# Designing a minibinder against an MpsC domain protein

The target is a Na+-translocating membrane potential-generating system MpsC domain-containing protein, or possibly one domain of it.

Target sequence: MAEPQADAQLVSVTSVIANLVVRVTRDATGRGPTQARAYLNGDLVTVVMQDTLTKGEHTLVDFDRKELVLGTRRAFQEAMGPALIAGVEEATGRTVVAFLSSNSVDPDYSVESFILAPQKAALLV

Starting binder, 92 residues: SERRQAKRDALVFLNSYQEDFVKNWVKDPAKRGEALRELDALLKEMLRSDDADADDATLERFRDAFLAAVGDDKEPSFEIMAQPLREYLRSS

This is the structural model for those sequences.
């Protein structure tokens, strides 16, 4: 018989992924982005985040220290990688085979990308 | 000097993360204010110093105060945000 709460737990996979990435980022850097949107297209998951920089990071960018900010953001993203990958695998039920990160400081955007293992060819018919 | 500017940049960098951690993880306004004042005092102590060994000790006091305020689970994040200062102190 159908579980009574299945409909109540129909949550968009992309919403789950966006929320997970925001939470992990906030826990790692002290501040999460104010906006995040996730996309799932075929074998690609992308999470675009806006307003990711701390107040101090903005100050460093304003004083021409953006390479220091970018270097540290890469270190945080590397450290977050295992948790982000595990969360995306849990949300999608699929294996992540690659994790990529990119940052922009002006404008303030961050992108986390996950390559999923291809689905079987019978599913593509 | 170039060395003192590098130290100031590393201290500004460390401060750029600790404020957000304290503001977001320390909910009691009185405890939050106390933590921010203590951490600010330690940053200023390092800014005024020319003694790298003393600054190593002060940075460890800073780390301990930070983790006491926001939680020990933030230690990996602390080491990332402190890395420029630790590199400066090792090279001094």

The site is largely helical. It combines a polar edge from Arg26 to Arg31, a stretch from Thr54 to Leu60, and a face that runs from Arg65 through Leu68, Thr72 and Phe76 to Ala79. The binder meets it with helix 1, from Asp9 to Trp25, and with Ser77, Ile80 and Pro84 of helix 4.

All structures and changes in binding described here are computed, and none has been checked by experiment. Each candidate carries edits to the binder and is compared with the baseline, the best design up to that point.

## 1. S16F, Y17I and N24Q

These helix 1 edits are predicted to be deleterious. Phe16 lies against target Lys55, Gly56 and Thr59 but lacks the serine's hydrogen bond to Thr54. Ile17 gives up the tyrosine's bond to target Glu57 and its packing, while Gln24 only grazes target Gly30. The lost polar anchors probably outweigh the new packing.

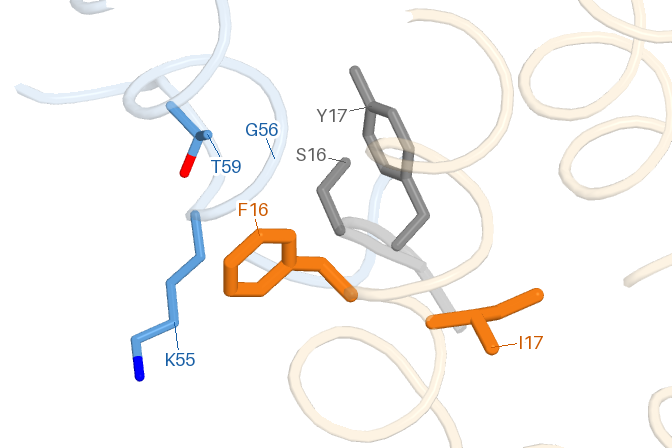
S16F and Y17I near target Lys55, Gly56 and Thr59, with the old binder laid onto the new pose, old side chains gray, new ones orange and target residues blue. These views use one predicted model apiece and draw its polar contacts as dashes; a bond that most other predictions lack is treated as absent in the text.

## 2. S16H, S77F and I80Y

This combination is expected to hurt greatly, and no reliable pose emerges. Rings replace serines that bond to the target backbone at Thr54 and Ala28, and an isoleucine that rests on target Ala75 and Phe76. Crowding is a plausible cause.

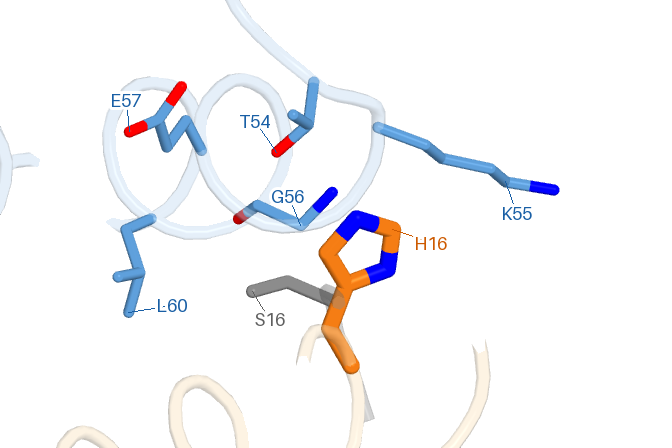
S16H beside target Thr54, Gly56 and Glu57.

## 3. S16R, F21L and N24E

The candidate comes out far behind in the prediction. Its placement is uncertain, so only the old contacts are informative: Ser16 and Asn24 bond to the target backbone, and Phe21 covers target Thr29 and Gly30. Long, charged side chains may suit those close backbone approaches poorly.

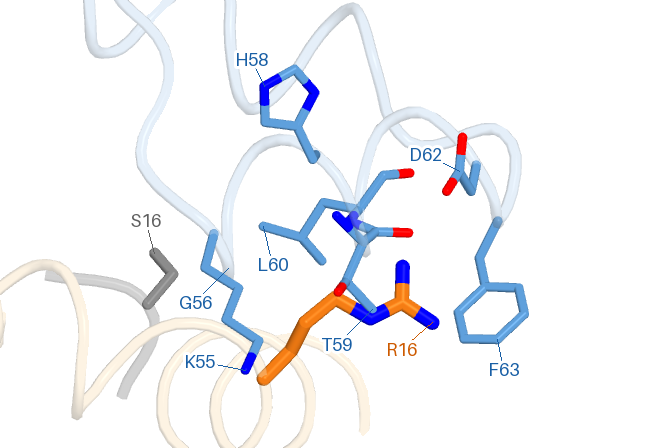
S16R near target Lys55, Gly56 and Leu60, with the variant laid onto the baseline pose.

## 4. Y17H, N24D and K74A

Together these are predicted to be strongly deleterious, leaving no dependable complex. Histidine may be too short to reach target Glu57 as Tyr17 does, and Asp24 lacks the amide that can donate a bond to the backbone of target Gly30. Binder Lys74, in a loop, has little contact to lose.

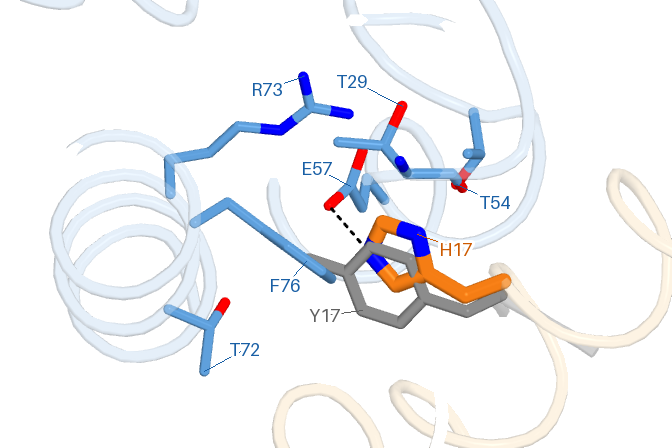
Y17H among target Thr54, Glu57, Thr72 and Phe76.

## 5. Y17H and K74L

This pair also falls far behind in the prediction, with its docking unresolved. Binder Asn24 is intact here and Lys74 merely brushes target Asp27, so suspicion falls on the shared loss of Tyr17, although that edit is never tested alone.

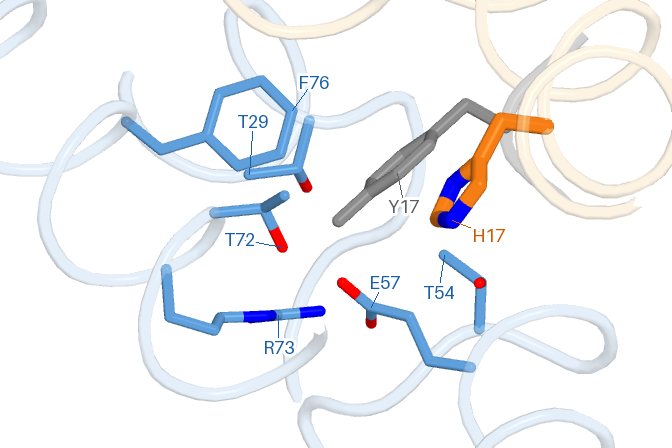
Y17H with target Thr29, Glu57, Arg73 and Phe76.

## 6. F21Y and K74N

These edits are expected to hurt. The Tyr21 hydroxyl bonds to the backbone of target Asp27, while Asn74 makes no lasting contact. Binder Asn24 trades its bond to target Gly30 for bonds to Arg26 and Asp27, and binder Trp25 leaves target Arg26. The added hydrogen bonds bring no predicted gain, and the contacts do not reveal why.

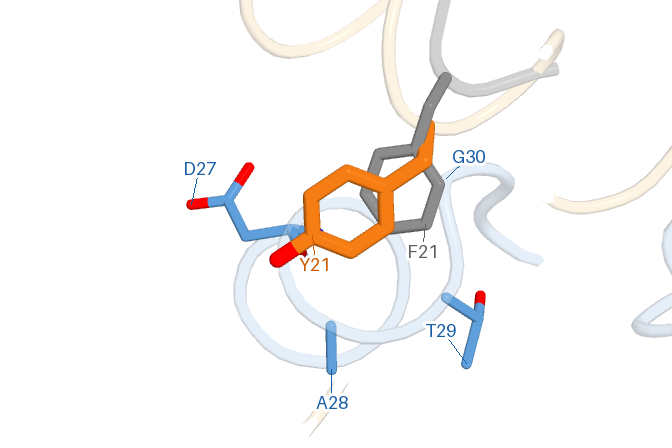
F21Y beside target Asp27 to Gly30.

## 7. D9A and S16R

The pair is predicted to be highly deleterious, and the binder cannot be placed with confidence. Ala9 cannot form the aspartate's salt bridge with target Arg65, and Arg16 brings bulk where serine sits close to target Gly56. Either could be responsible.

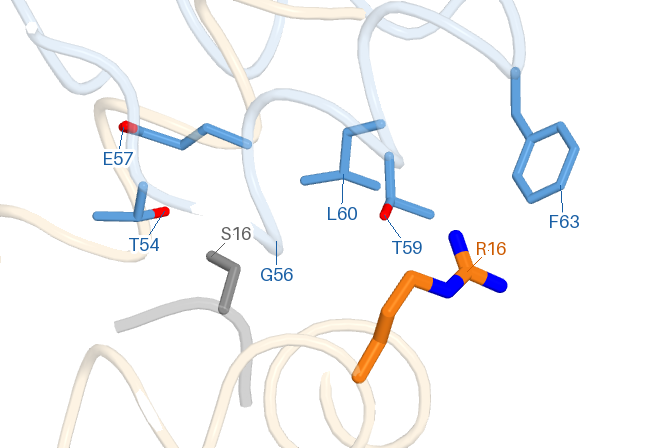
S16R near target Thr54, Gly56 and Leu60, with the variant laid onto the baseline pose.

## 8. F13L, F21Q and P76K

This candidate comes out ahead in the prediction, and its edits enter the baseline. Leu13 keeps the contacts with target Leu60, Leu68 and Thr72, so that patch appears not to need a ring. Gln21 stays on target Thr29 and Gly30 and adds a bond to the Ala28 backbone, while Lys76 skims target Ala79. Binder Tyr17 gains a bond to target Arg73, though Asn24 loses its bond to target Gly30. The credit cannot be divided among the edits.

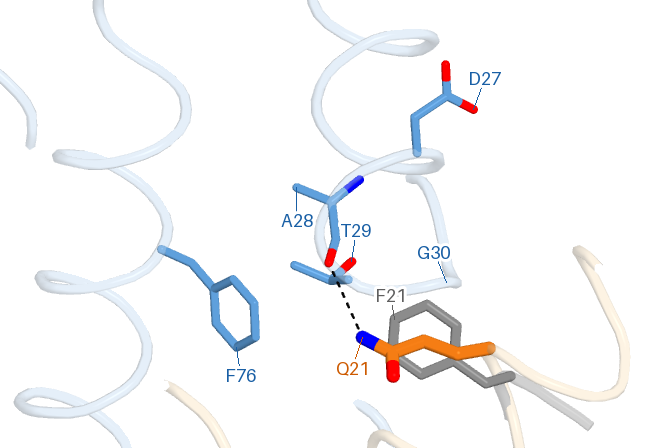
F21Q with target Ala28, Thr29 and Gly30.

## 9. A10L, S16P and I80A

These edits are expected to hurt badly and yield no trustworthy pose. Pro16 removes the hydroxyl that bonds to target Thr54 and may distort helix 1. Ala80 offers less surface to target Ala75 and Phe76, while Leu10 adds bulk near target Leu68.

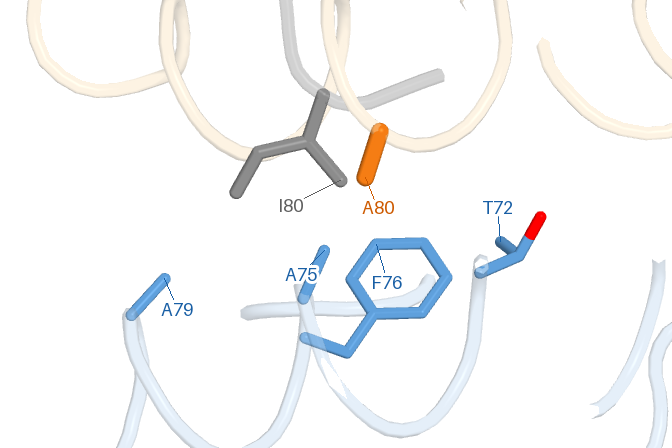
I80A opposite target Ala75, Phe76 and Ala79.

## 10. S16D, W25R and S92Q

The prediction puts this candidate well behind. Asp16 bonds to target Thr54 and the Gly56 backbone, yet binder Tyr17 loses hold of target Glu57, perhaps because the new acid sits near that glutamate. Arg25 drops the tryptophan's contact with target Asp27, and terminal residue 92 stays clear of the target.

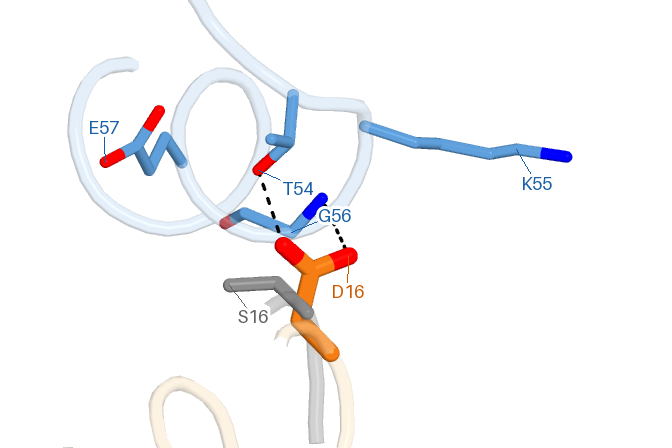
S16D beside target Thr54, Gly56 and Glu57.

## 11. D9I and D20Q

The edits are predicted to be markedly deleterious, with no credible arrangement of the chains. Both remove an acid facing a target arginine: Asp9 pairs with Arg65, and Asp20 lies against Arg31. Lost charge complementarity is a reasonable explanation.

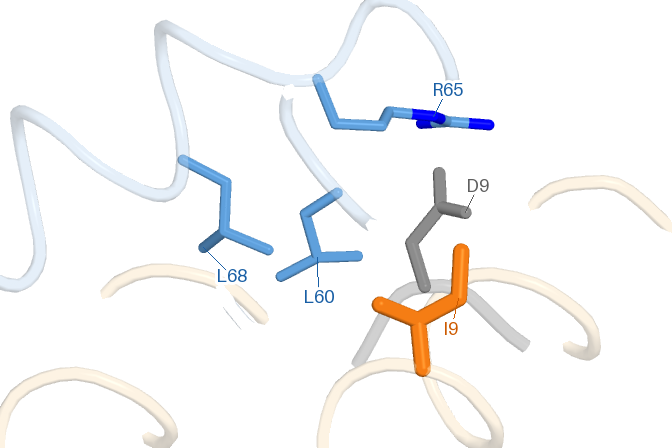
D9I near target Leu60, Arg65 and Leu68.

## 12. N24S and I80R

This pair is expected to hurt. Ser24 still touches target Gly30 but no longer Arg26, and binder Gln21 loses its bond to target Ala28. Arg80 extends across target Ala75, Phe76 and Ala79, a nonpolar surface that probably offers its charge little.

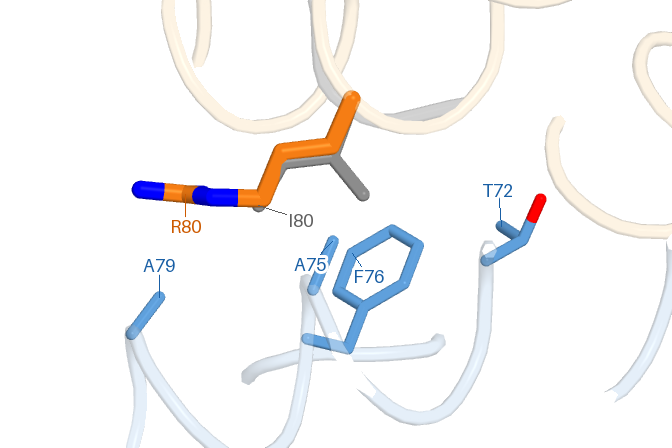
I80R against target Ala75, Phe76 and Ala79.

## 13. D9E, L13Y and Y17D

The candidate trails by a wide margin in the prediction, and its pose is uncertain. Glu9 keeps its charge, but Tyr13 brings a hydroxyl to the target's leucine patch. Asp17 replaces a ring that bonds to target Glu57 and Arg73 with a short acid that Glu57 might repel.

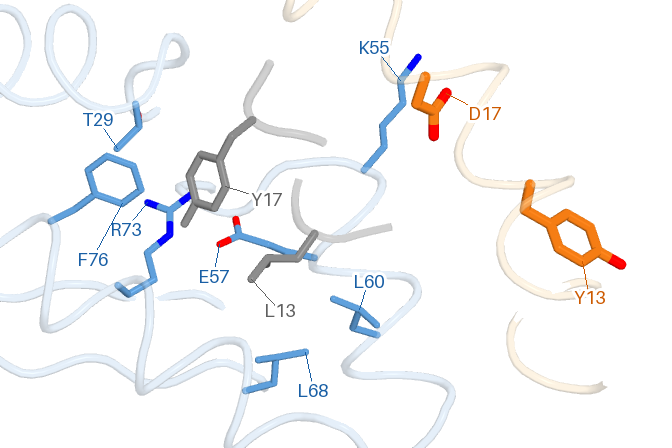
L13Y and Y17D near target Glu57, Leu60, Leu68 and Phe76, with the variant laid onto the baseline pose.

## 14. S16D, S77D and P84L

A strongly deleterious effect is predicted. As in candidate 10, Asp16 bonds to target Thr54 and Gly56 while binder Tyr17 parts from target Glu57. Asp77 loses the serine's bond to the target Ala28 backbone, and Leu84 meets target Thr72 and Ala75 instead of Leu68. The new contacts apparently fail to compensate.

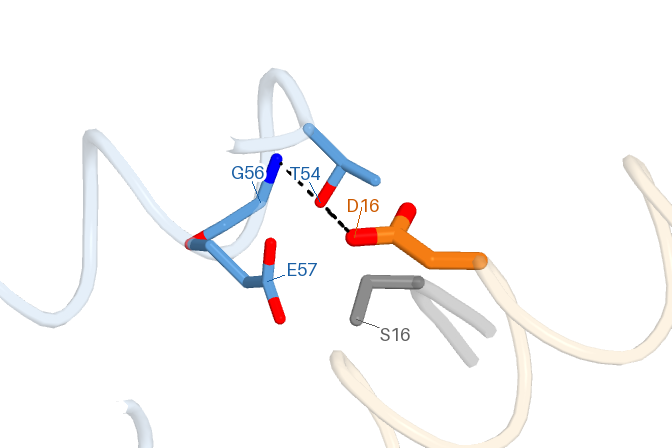
S16D with target Thr54, Gly56 and Glu57.

## 15. L13I, D72E and K74Q

These edits are predicted to be beneficial and are carried into the baseline. Ile13 retains target Leu60, Leu68 and Thr72 and also reaches Val69. The loop edits leave their own contacts essentially unchanged, so a closer nonpolar fit is the likeliest explanation, though it is not isolated. The gain comes even though binder Tyr17 loses its bond to target Arg73.

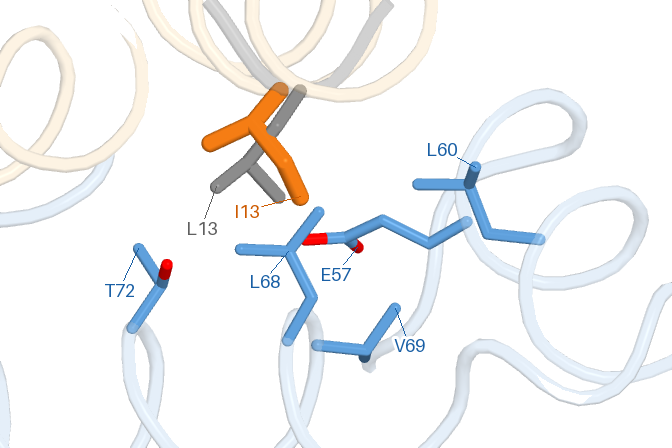
L13I among target Leu60, Leu68, Val69 and Thr72.

## 16. S16A, Q74I and K76R

This set comes out behind in the prediction, and the binder adopts a different pose. Ala16, unable to bond to target Thr54 through its side chain, now rests on target Val111. Neither Ile74 nor Arg76 holds a contact. The serine hydroxyl may help to position the binder.

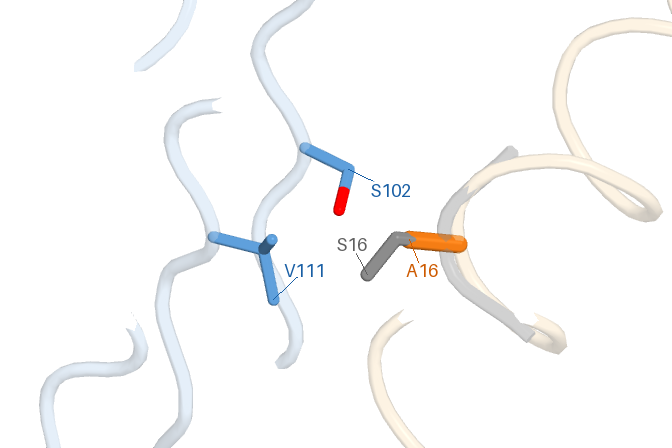
S16A near target Ser102 and Val111, with the old binder laid onto the new pose.

## 17. Q21S, S77I and M81V

The combination is expected to hurt considerably. Ser21 scarcely reaches target Ala28 to Gly30, and the bonds from binder positions 21 and 77 to the Ala28 backbone both disappear. Ile77 and Val81 add packing against target Phe76, which seems a poor exchange.

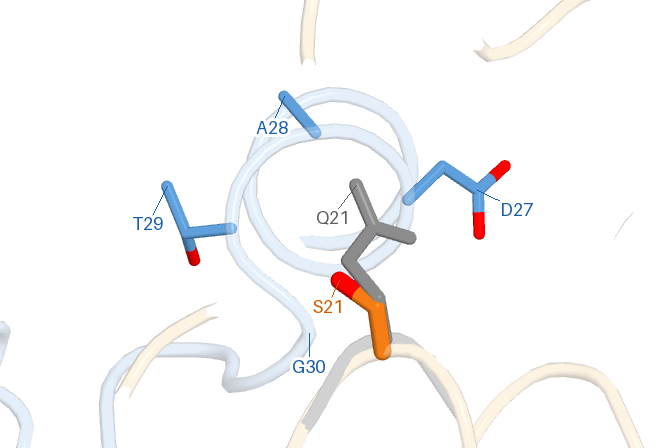
Q21S opposite target Ala28, Thr29 and Gly30.

## 18. A6E and V12M

These edits are predicted to be severely deleterious. Glu6 makes no stable contact, while Met12 adds target Thr59 to the valine's partners, Gly56 and Leu60. Binder Tyr17 meanwhile loses target Glu57 and Thr72, suggesting that the longer side chain displaces helix 1.

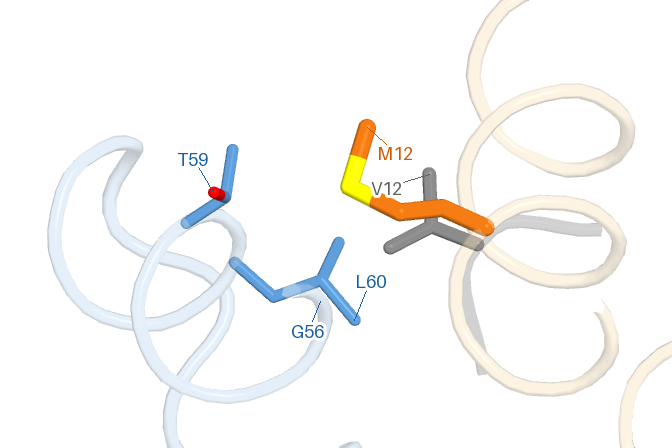
V12M against target Gly56, Thr59 and Leu60.

## 19. D20E and Q21M

The pair is expected to help and becomes the baseline. Glu20 remains against target Gly30 and Arg31, although without the salt bridge that Asp20 makes to Arg31 in the preceding baseline. Met21 exchanges the bond to target Ala28 for packing along Ala28 to Gly30, and binder Trp25 gains a bond to the target Asp27 backbone. A better fit along this edge may outweigh the lost polar contacts.

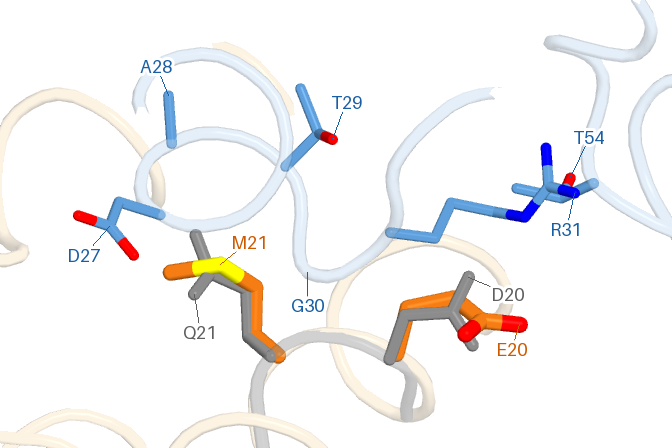
D20E and Q21M beside target Asp27 to Arg31.

## What the target wants from a binder

Candidate 19 is the best design overall, with a confidently modelled interface and a large predicted advantage over the start. Its net edits are F13I, D20E, F21M, D72E, K74Q and P76K.

Final sequence: SERRQAKRDALVILNSYQEEMVKNWVKDPAKRGEALRELDALLKEMLRSDDADADDATLERFRDAFLAAVGEDQEKSFEIMAQPLREYLRSS

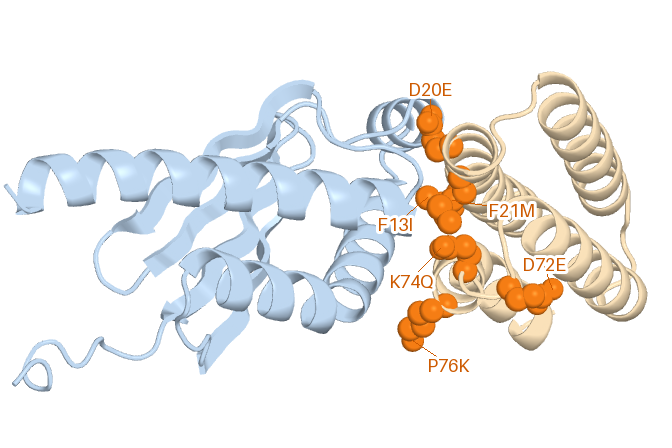
The final complex, with the target pale blue, the binder pale orange and side chains that differ from the start as orange spheres.

Because the edits come in groups, preferences at single positions remain inferences. The predictions favor an interface built around binder Tyr17, whose ring lies on target Thr72 and Phe76 and whose hydroxyl bonds to Glu57. Every candidate that replaces it or breaks that bond falls behind. Small hydroxyl side chains are favored at binder positions 16 and 77, for bonding to target Thr54 and the Ala28 backbone.

The target's Leu60 and Leu68 region appears to prefer compact aliphatic partners, namely Val12 and Ile13, and its Ala75 and Phe76 surface suits Ile80. The predictions also favor acids at binder positions 9 and 20, facing target Arg65 and Arg31. Along the target's Arg26 to Gly30 edge they favor a long, flexible, uncharged residue 21, with Asn24 and Trp25 retained.

The changes they disfavor are bulk or charge at position 16, a longer residue 12, charge at position 80, and any new contact gained by pulling binder Tyr17 away from target Glu57.